# Binder substitutions against a Hymenolepis diminuta RWD domain-containing protein

The target was an RWD domain-containing protein from Hymenolepis diminuta.

Target sequence: MSLLEFEMVGIKSAIESEDQMQYEYVDDTSSQFVIQRVFARPVTYIFHIPSNYPREIPTFQYIGEEARLVNSVNAFPDTDRTLTRLFLRVIFLDYLRYNIPFPDCFMAIDPIFYLYLQNQYESSTE

Starting minibinder: GVEEVFIRRVKSISELYSRKKEFEKEKNAVVFPLYSLFGSISEEEIEAAKKALIKYAEKKGAKKLYILVLN

Structure prediction before any mutation:
């Protein structure tokens, strides 16, 4: 089993468990992982997975009006370049933007990075 | 509450997945992976994750917590 296959199982399970942003998995045919946030204004998130992943890192794009989300994702230190950590960074900023505590269903897929993001959230709510 | 905490080391993504599936079949068990691509996971990081995961496992009503570590 590849790293990507392992990660996708976890990410999809976490999306199905989450109920605040109401993310929906939008199945794609290529090296893309696509989700849609239904809460508030709908936004489509596109994660581009290079064919030689994990040698090259995934990239992120969204279809919406929030250019600052892209800038904020790029501002986080990248100590590990997994699709899971990029995904968690993106959705954490959704919860932060709407001042909703980051739910612990996302801890299941990367507990260490979840705790790292929680520290960033606690620091930013002051 | 949580009665048992197991820390199991694994050597590959395939082992991580197969062990996770194996332990998830156990009644009242929750299973969490800890992995890193480029570094090793420190004992300090494992301990911090364990404390948080115990709280999560108790919230879920689990009796067993498996932490699968890939270094």
């Amino acid at each position: 089993m590849s790293l990507l296959e392992f990660e996708m199982v976890g990410i999809k399970s976490a999306i199905e468990s989450e109920d605040q942003m109401q993310y929906e998995y939008v199945d794609d045919t290529s090296s893309q992982f696509v989700i849609q946030r239904v809460f508030a204004r709908p936004v489509t998130y596109i994660f581009h997975i290079p064919s030689n992943y994990p040698r090259e890192i995934p990239t992120f794009q969204y279809i919406g009006e929030e250019a600052r989300l892209v800038n904020s994702v790029n501002a986080f230190p990248d100590t590990d370049r997994t699709l899971t950590r990029l995904f968690l960074r993106v959705i954490f900023l959704d919860y932060l933007r709407y001042n909703i505590p980051f739910p612990d269903c996302f801890m299941a897929i990367d507990p260490i990075f979840y705790l790292y993001l929680q520290n960033q959230y606690e620091s930013s709510t002051e | 509450g949580v009665e048992e905490v197991f820390i199991r080391r694994v050597k590959s993504i395939s082992e991580l997945y197969s062990r996770k599936k194996e332990f998830e079949k156990e009644k009242n068990a929750v299973v969490f992976p800890l992995y890193s691509l480029f570094g090793s996971i420190s004992e300090e990081e494992i301990e911090a994750a364990k404390k948080a995961l115990i709280k999560y496992a108790e919230k879920k009503g689990a009796k067993k917590l498996y932490i699968l570590v890939l270094n």

All structures here were modeled, so every effect on binding is a prediction rather than a measurement.

## 1. L34->G

What L34->G did to predicted binding, relative to the starting baseline, was reduce it sharply. L34, on the binder's second strand, had rested against target P111 and I112. With glycine, the binder could not be placed reliably. Removing the side chain probably cost a hydrophobic anchor and may also have loosened the strand.

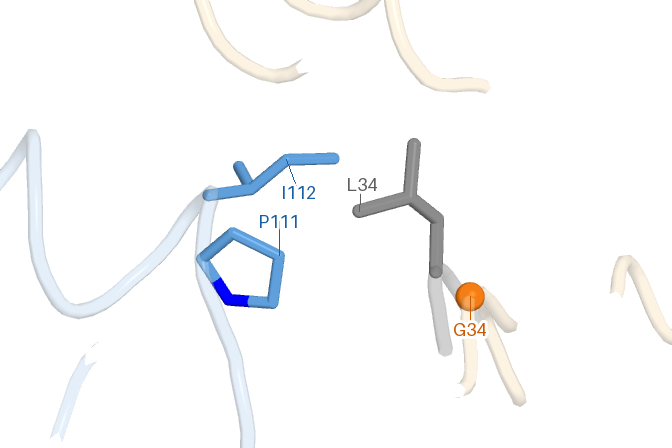
L34->G near target P111 and I112, with the old side chain gray, the new residue orange and target residues blue. These views use one predicted model apiece and draw its polar contacts as dashes; some don't hold up in repeat predictions, and the text doesn't count them.

## 2. K20->M and L37->P

When K20->M and L37->P were modeled, the complex was stabilized, and this variant became the baseline. In the first helix, K20 had made no lasting contact, whereas methionine reached target F6, a natural partner for a flexible, nonpolar side chain.

In the loop, proline kept target T82 and gained L3, but gave up leucine's contacts with P54 and D80, including a backbone hydrogen bond to D80. Binder F38 picked up P54 and D80 instead. Neither substitution was tested alone, so the credit could not be assigned.

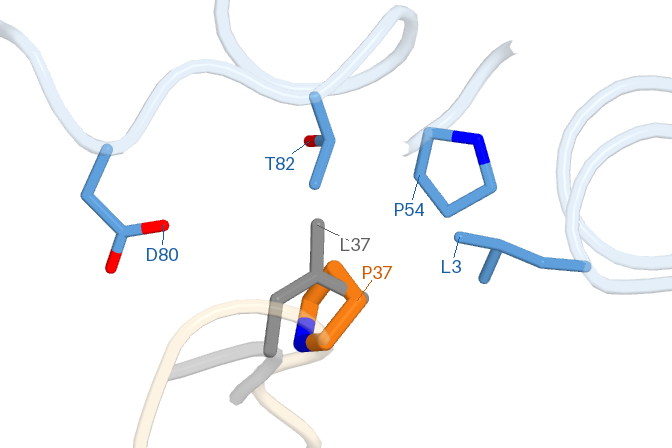
L37->P with target L3, P54, D80 and T82.

## 3. P33->V

P33->V appeared to impair modeled binding. Valine still met target F6 from the second strand, and binder Y35 gained a hydrogen bond to target E7. However, binder S14 and S36 lost their hydrogen bonds to the target's M1 backbone and D80, respectively, and binder Y17 left F6. Proline's constrained backbone may have kept these surrounding contacts aligned.

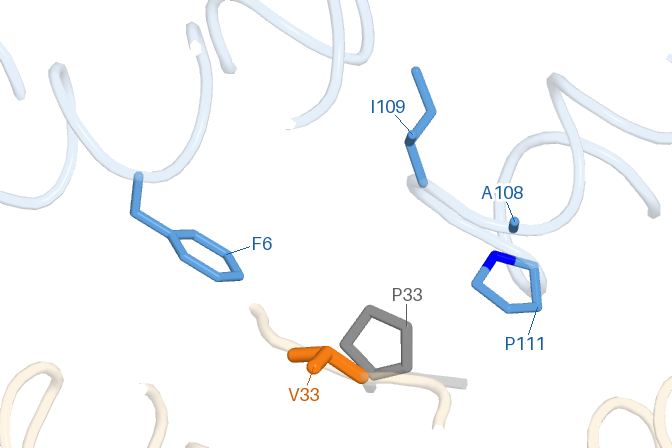
P33->V with target F6, A108, I109 and P111.

## 4. P37->M and K60->H

When it came to P37->M with K60->H, predicted binding got better, and both were carried forward. Methionine kept target L3 and T82 and extended to P54, plausibly covering more nonpolar surface. In the second helix, histidine just grazed target D104, where lysine had made no consistent contact. The loop offered the more obvious explanation, but the substitutions were not separated.

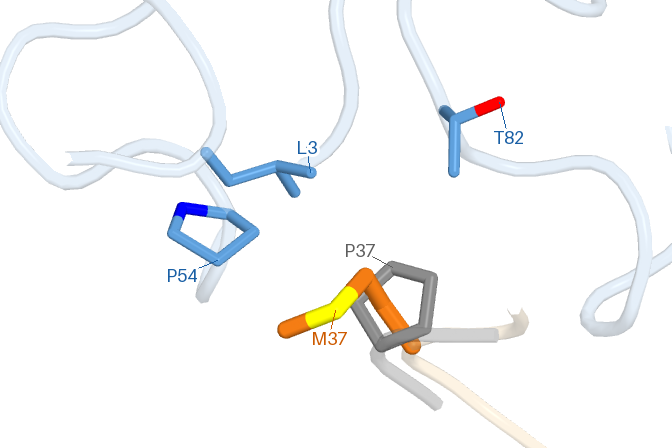
P37->M with target L3, P54 and T82.

## 5. L16->E and H60->R

With L16->E and H60->R, the modeled complex seemed far more loosely bound, with no dependable binding orientation. L16, in the first helix, had lain against target F6, and a carboxylate would be a poor partner for that ring. Arginine could in principle complement target D104, so I suspected the glutamate, though the pair left this unresolved.

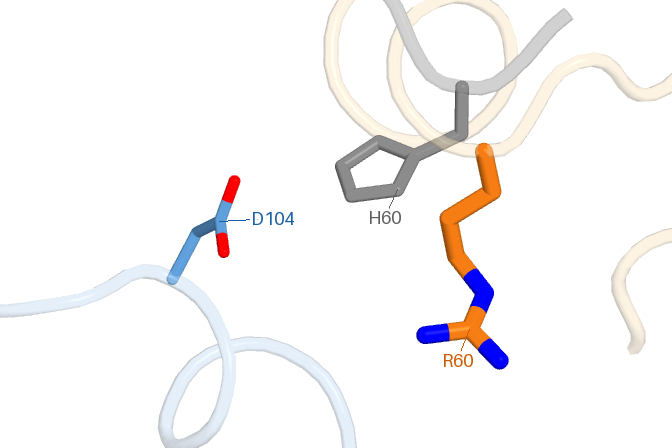
H60->R near target D104, with the variant laid onto the earlier design's pose.

## 6. F32->I

As long as F32->I was included, the binder was predicted to outbind the baseline, so isoleucine was kept. Like phenylalanine, it contacted target A108 and P111 from the second strand. Binder Y56 gained A108, while binder M37 and L53 lost target T82 and M107, respectively. The smaller, strand-favoring side chain may have let the surfaces settle together better, though the contacts alone did not explain the gain.

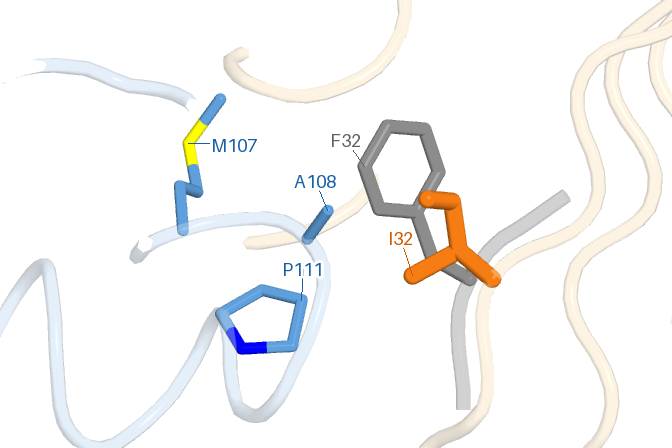
F32->I with target M107, A108 and P111.

## 7. Y56->R

What Y56->R did to computed binding was weaken it severely. From the second helix, tyrosine had covered target D104, M107 and A108. Arginine turned up beside target F6 instead, and binder I41 lost target I112, suggesting that the binder had shifted. A possible salt bridge to D104 was apparently no substitute for the broad aromatic ring.

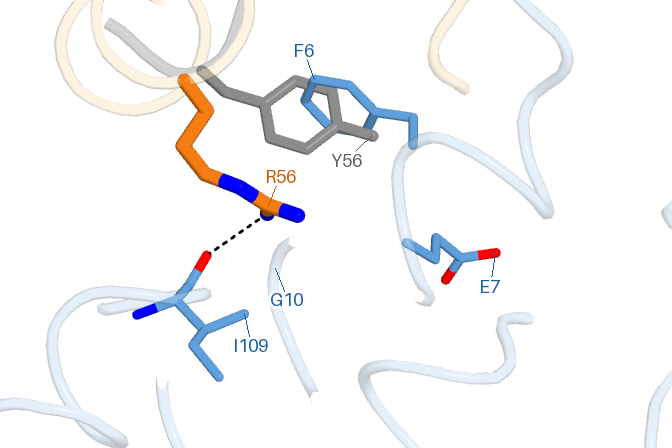
Y56->R with target F6, E7, G10 and I109, and the old binder laid onto the new pose.

## 8. P33->L and A49->L

When P33->L and A49->L were modeled, the complex was greatly destabilized. L33 retained target F6. In the second helix, A49 had only brushed target P111, I112 and L115; leucine engaged I112, but binder L34 and E45 both lost that residue. The added bulk may have displaced them, although losing proline, already costly in variant 3, could also have contributed.

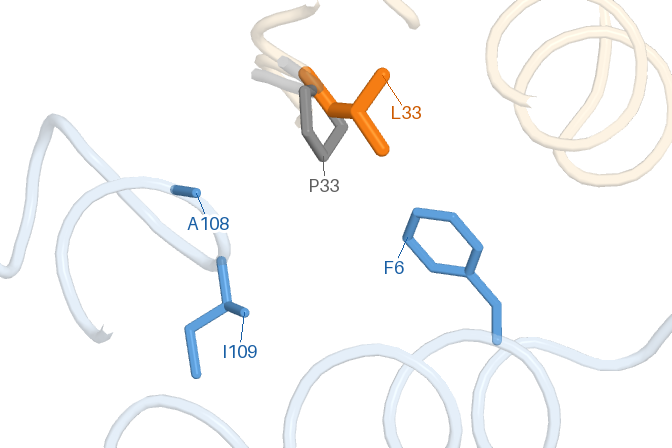
P33->L with target F6, A108 and I109.

## 9. M37->F

M37->F appeared to have no real effect on predicted binding, and methionine stayed. Phenylalanine preserved the loop's contact with target L3 and the backbone hydrogen bond to D80 that M37 made in the current baseline. It also reached P54, without evident benefit.

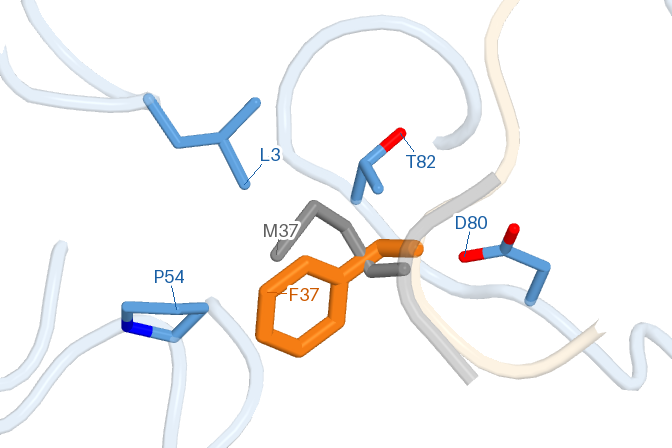
M37->F with target L3, P54, D80 and T82.

## 10. M37->H and H60->K

As for M37->H with H60->K, predicted binding stayed where it was, as did the baseline. H37 reproduced phenylalanine's contacts with target L3, P54 and D80 despite being more polar. K60 gave up the glancing contact with target D104, which suggested that H60 contributed little.

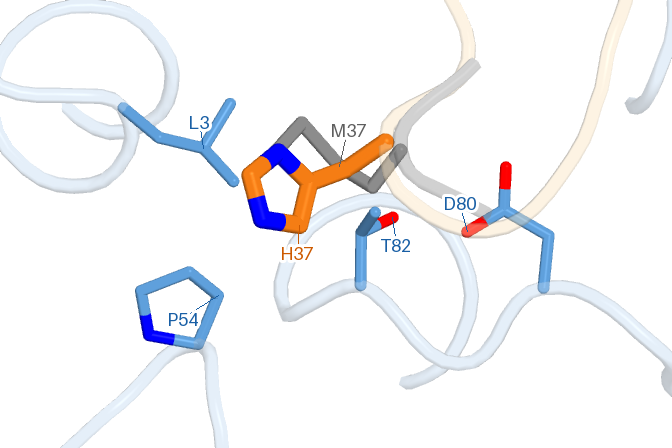
M37->H with target L3, P54, D80 and T82.

## 11. L34->Y and E45->D

With L34->Y and E45->D, the modeled complex seemed much more loosely bound. Tyrosine kept target I112 but lost P111, and the shorter aspartate in the second helix no longer reached I112. Binder I41 also left I112, and binder Y35 lost its hydrogen bond to target T84. Alongside the glycine result, this hinted that position 34 needed leucine's size and shape, though E45->D may have shared the blame.

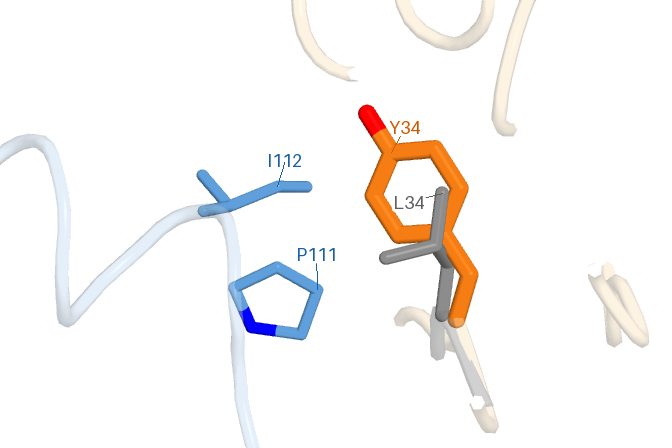
L34->Y with target P111 and I112.

## 12. F38->K and V69->L

With F38->K and V69->L included, the binder was expected to track the baseline closely, and neither was kept. In the loop, lysine stayed against target D80 and added a backbone hydrogen bond to it, while binder Y35 lost target L3. Position 69, on the third strand, had no sustained target contact with either side chain.

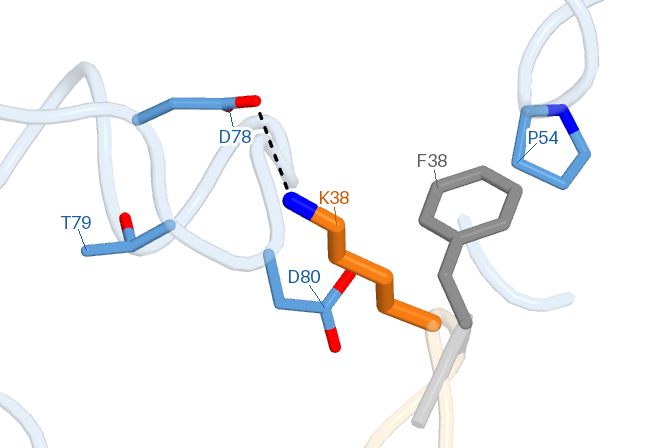
F38->K with target P54, D78, T79 and D80.

## 13. M37->L

What M37->L did to predicted binding was essentially nothing, so the baseline stood. Restoring the original leucine added target P54 and T82 while preserving L3 and the backbone hydrogen bond to D80. That bond needed no particular side chain, which may explain some of this position's tolerance.

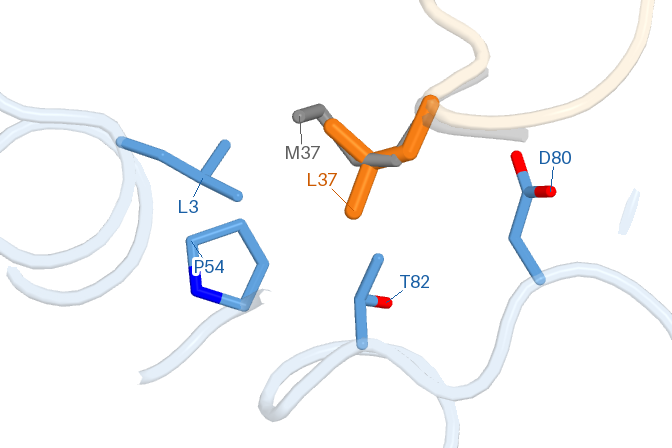
M37->L with target L3, P54, D80 and T82.

## 14. K59->E

When K59->E was modeled, the complex was essentially unaffected, and lysine remained. This was despite exchanging the second helix's salt bridge to target D104 for two nearby negative charges. The pair may have been exposed enough for water to screen both attraction and repulsion.

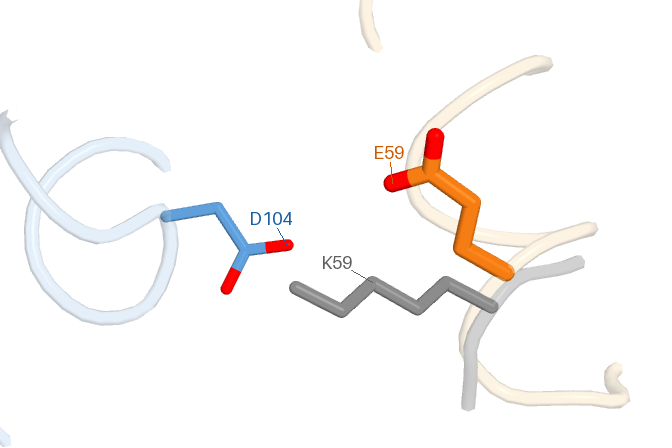
K59->E with target D104.

## 15. Y35->L and M37->L

Y35->L with M37->L appeared to leave modeled binding unchanged, and neither was adopted. On the second strand, Y35 had contacted target L3 and F6 and hydrogen-bonded to T84; leucine merely skimmed L3, D80 and R85. L37 kept its hold on target L3 and D80 and added T82. Since M37->L alone had been neutral, tyrosine seemed less important than its contacts implied.

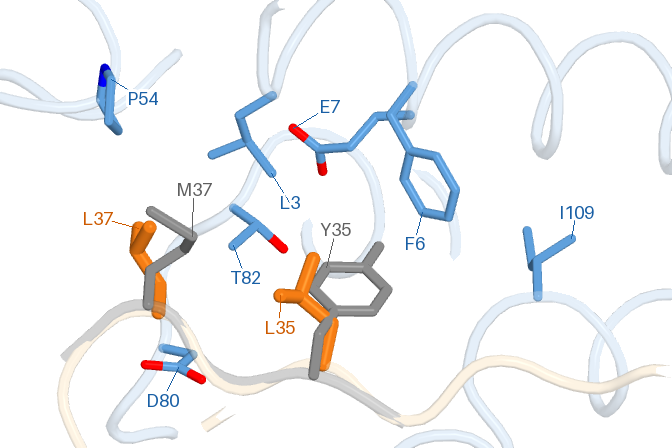
Y35->L and M37->L with target L3, F6, E7, P54, D80, T82 and I109.

## 16. S36->G and F38->K

When it came to S36->G with F38->K, predicted binding held level, leaving the baseline in place. Glycine lost serine's hydrogen bond to target D80 at the end of the strand, and K38 made no persistent contact. Binder M37 traded target L3 for D80, and binder Y35 gained E7, perhaps compensating.

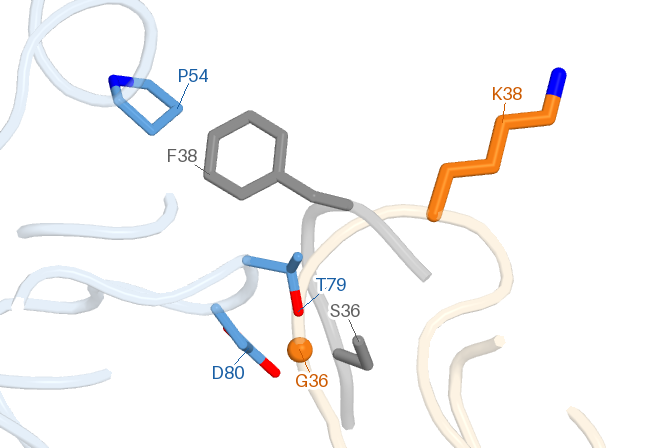
S36->G and F38->K with target P54, T79 and D80.

## 17. M20->D and S36->T

With M20->D and S36->T, the modeled complex seemed more loosely bound. Threonine preserved the hydrogen bond to target D80, but the short, charged aspartate lost target F6. That loss was the likelier cause and fitted methionine having helped in variant 2, although threonine's extra methyl group could not be excluded.

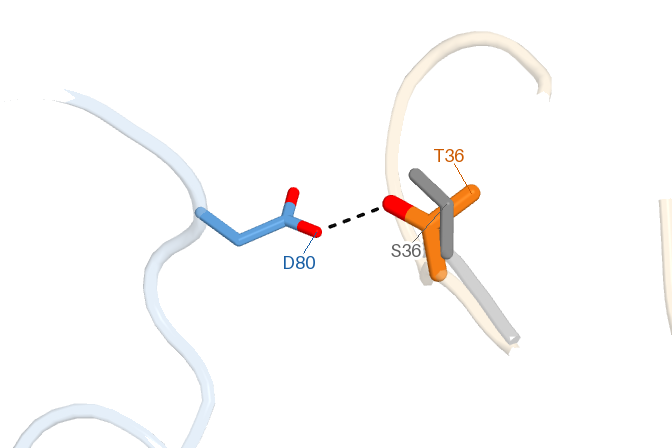
S36->T with target D80.

## 18. I13->F and M37->I

With I13->F and M37->I included, the binder was predicted to stay close to the baseline, and neither was retained. In the first helix, phenylalanine kept target L3 and F6 but lost M1. I37 added contacts with target P54, D80 and T82. Binder L53 regained target M107 while Y56 lost A108, a reshuffling without net benefit.

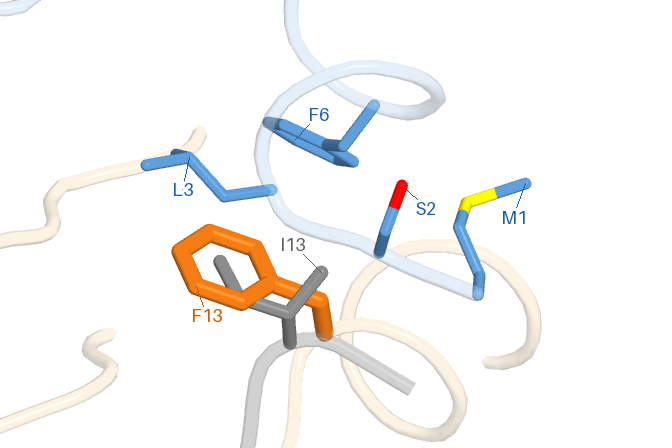
I13->F with target M1, S2, L3 and F6.

## What the predictions favored

The best design was variant 6, carrying K20->M, F32->I, L37->M and K60->H. Its modeled interface was confident, and its predicted binding was far better than the start's.

Final sequence: GVEEVFIRRVKSISELYSRMKEFEKEKNAVVIPLYSMFGSISEEEIEAAKKALIKYAEKHGAKKLYILVLN

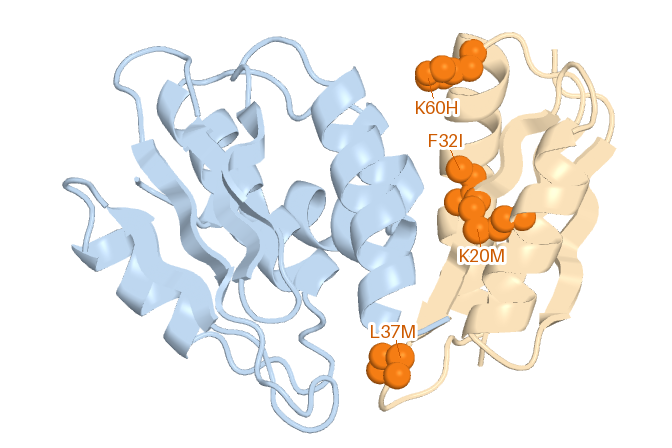
The whole final complex, with the target pale blue, the binder pale orange and side chains that differ from the start as orange spheres.

The predictions favored nonpolar coverage of two target patches. Around target F6, that meant hydrophobic side chains at binder positions 13, 16 and 20, with proline at 33. Across target M107, A108, P111 and I112, it meant isoleucine at 32, leucine at 34 and tyrosine at 56.

The binder segment facing target D80 was more forgiving. Position 37 accepted aliphatic and aromatic side chains, and neither the hydroxyls at 35 and 36 nor the ring at 38 appeared essential. The salt bridge to target D104 also seemed dispensable.

The clearest things to avoid were glycine at 34, arginine at 56 and replacing P33. On the less certain evidence of paired substitutions, the predictions also disfavored acidic residues at 16 or 20, added bulk at 34 or 49, and shortening E45.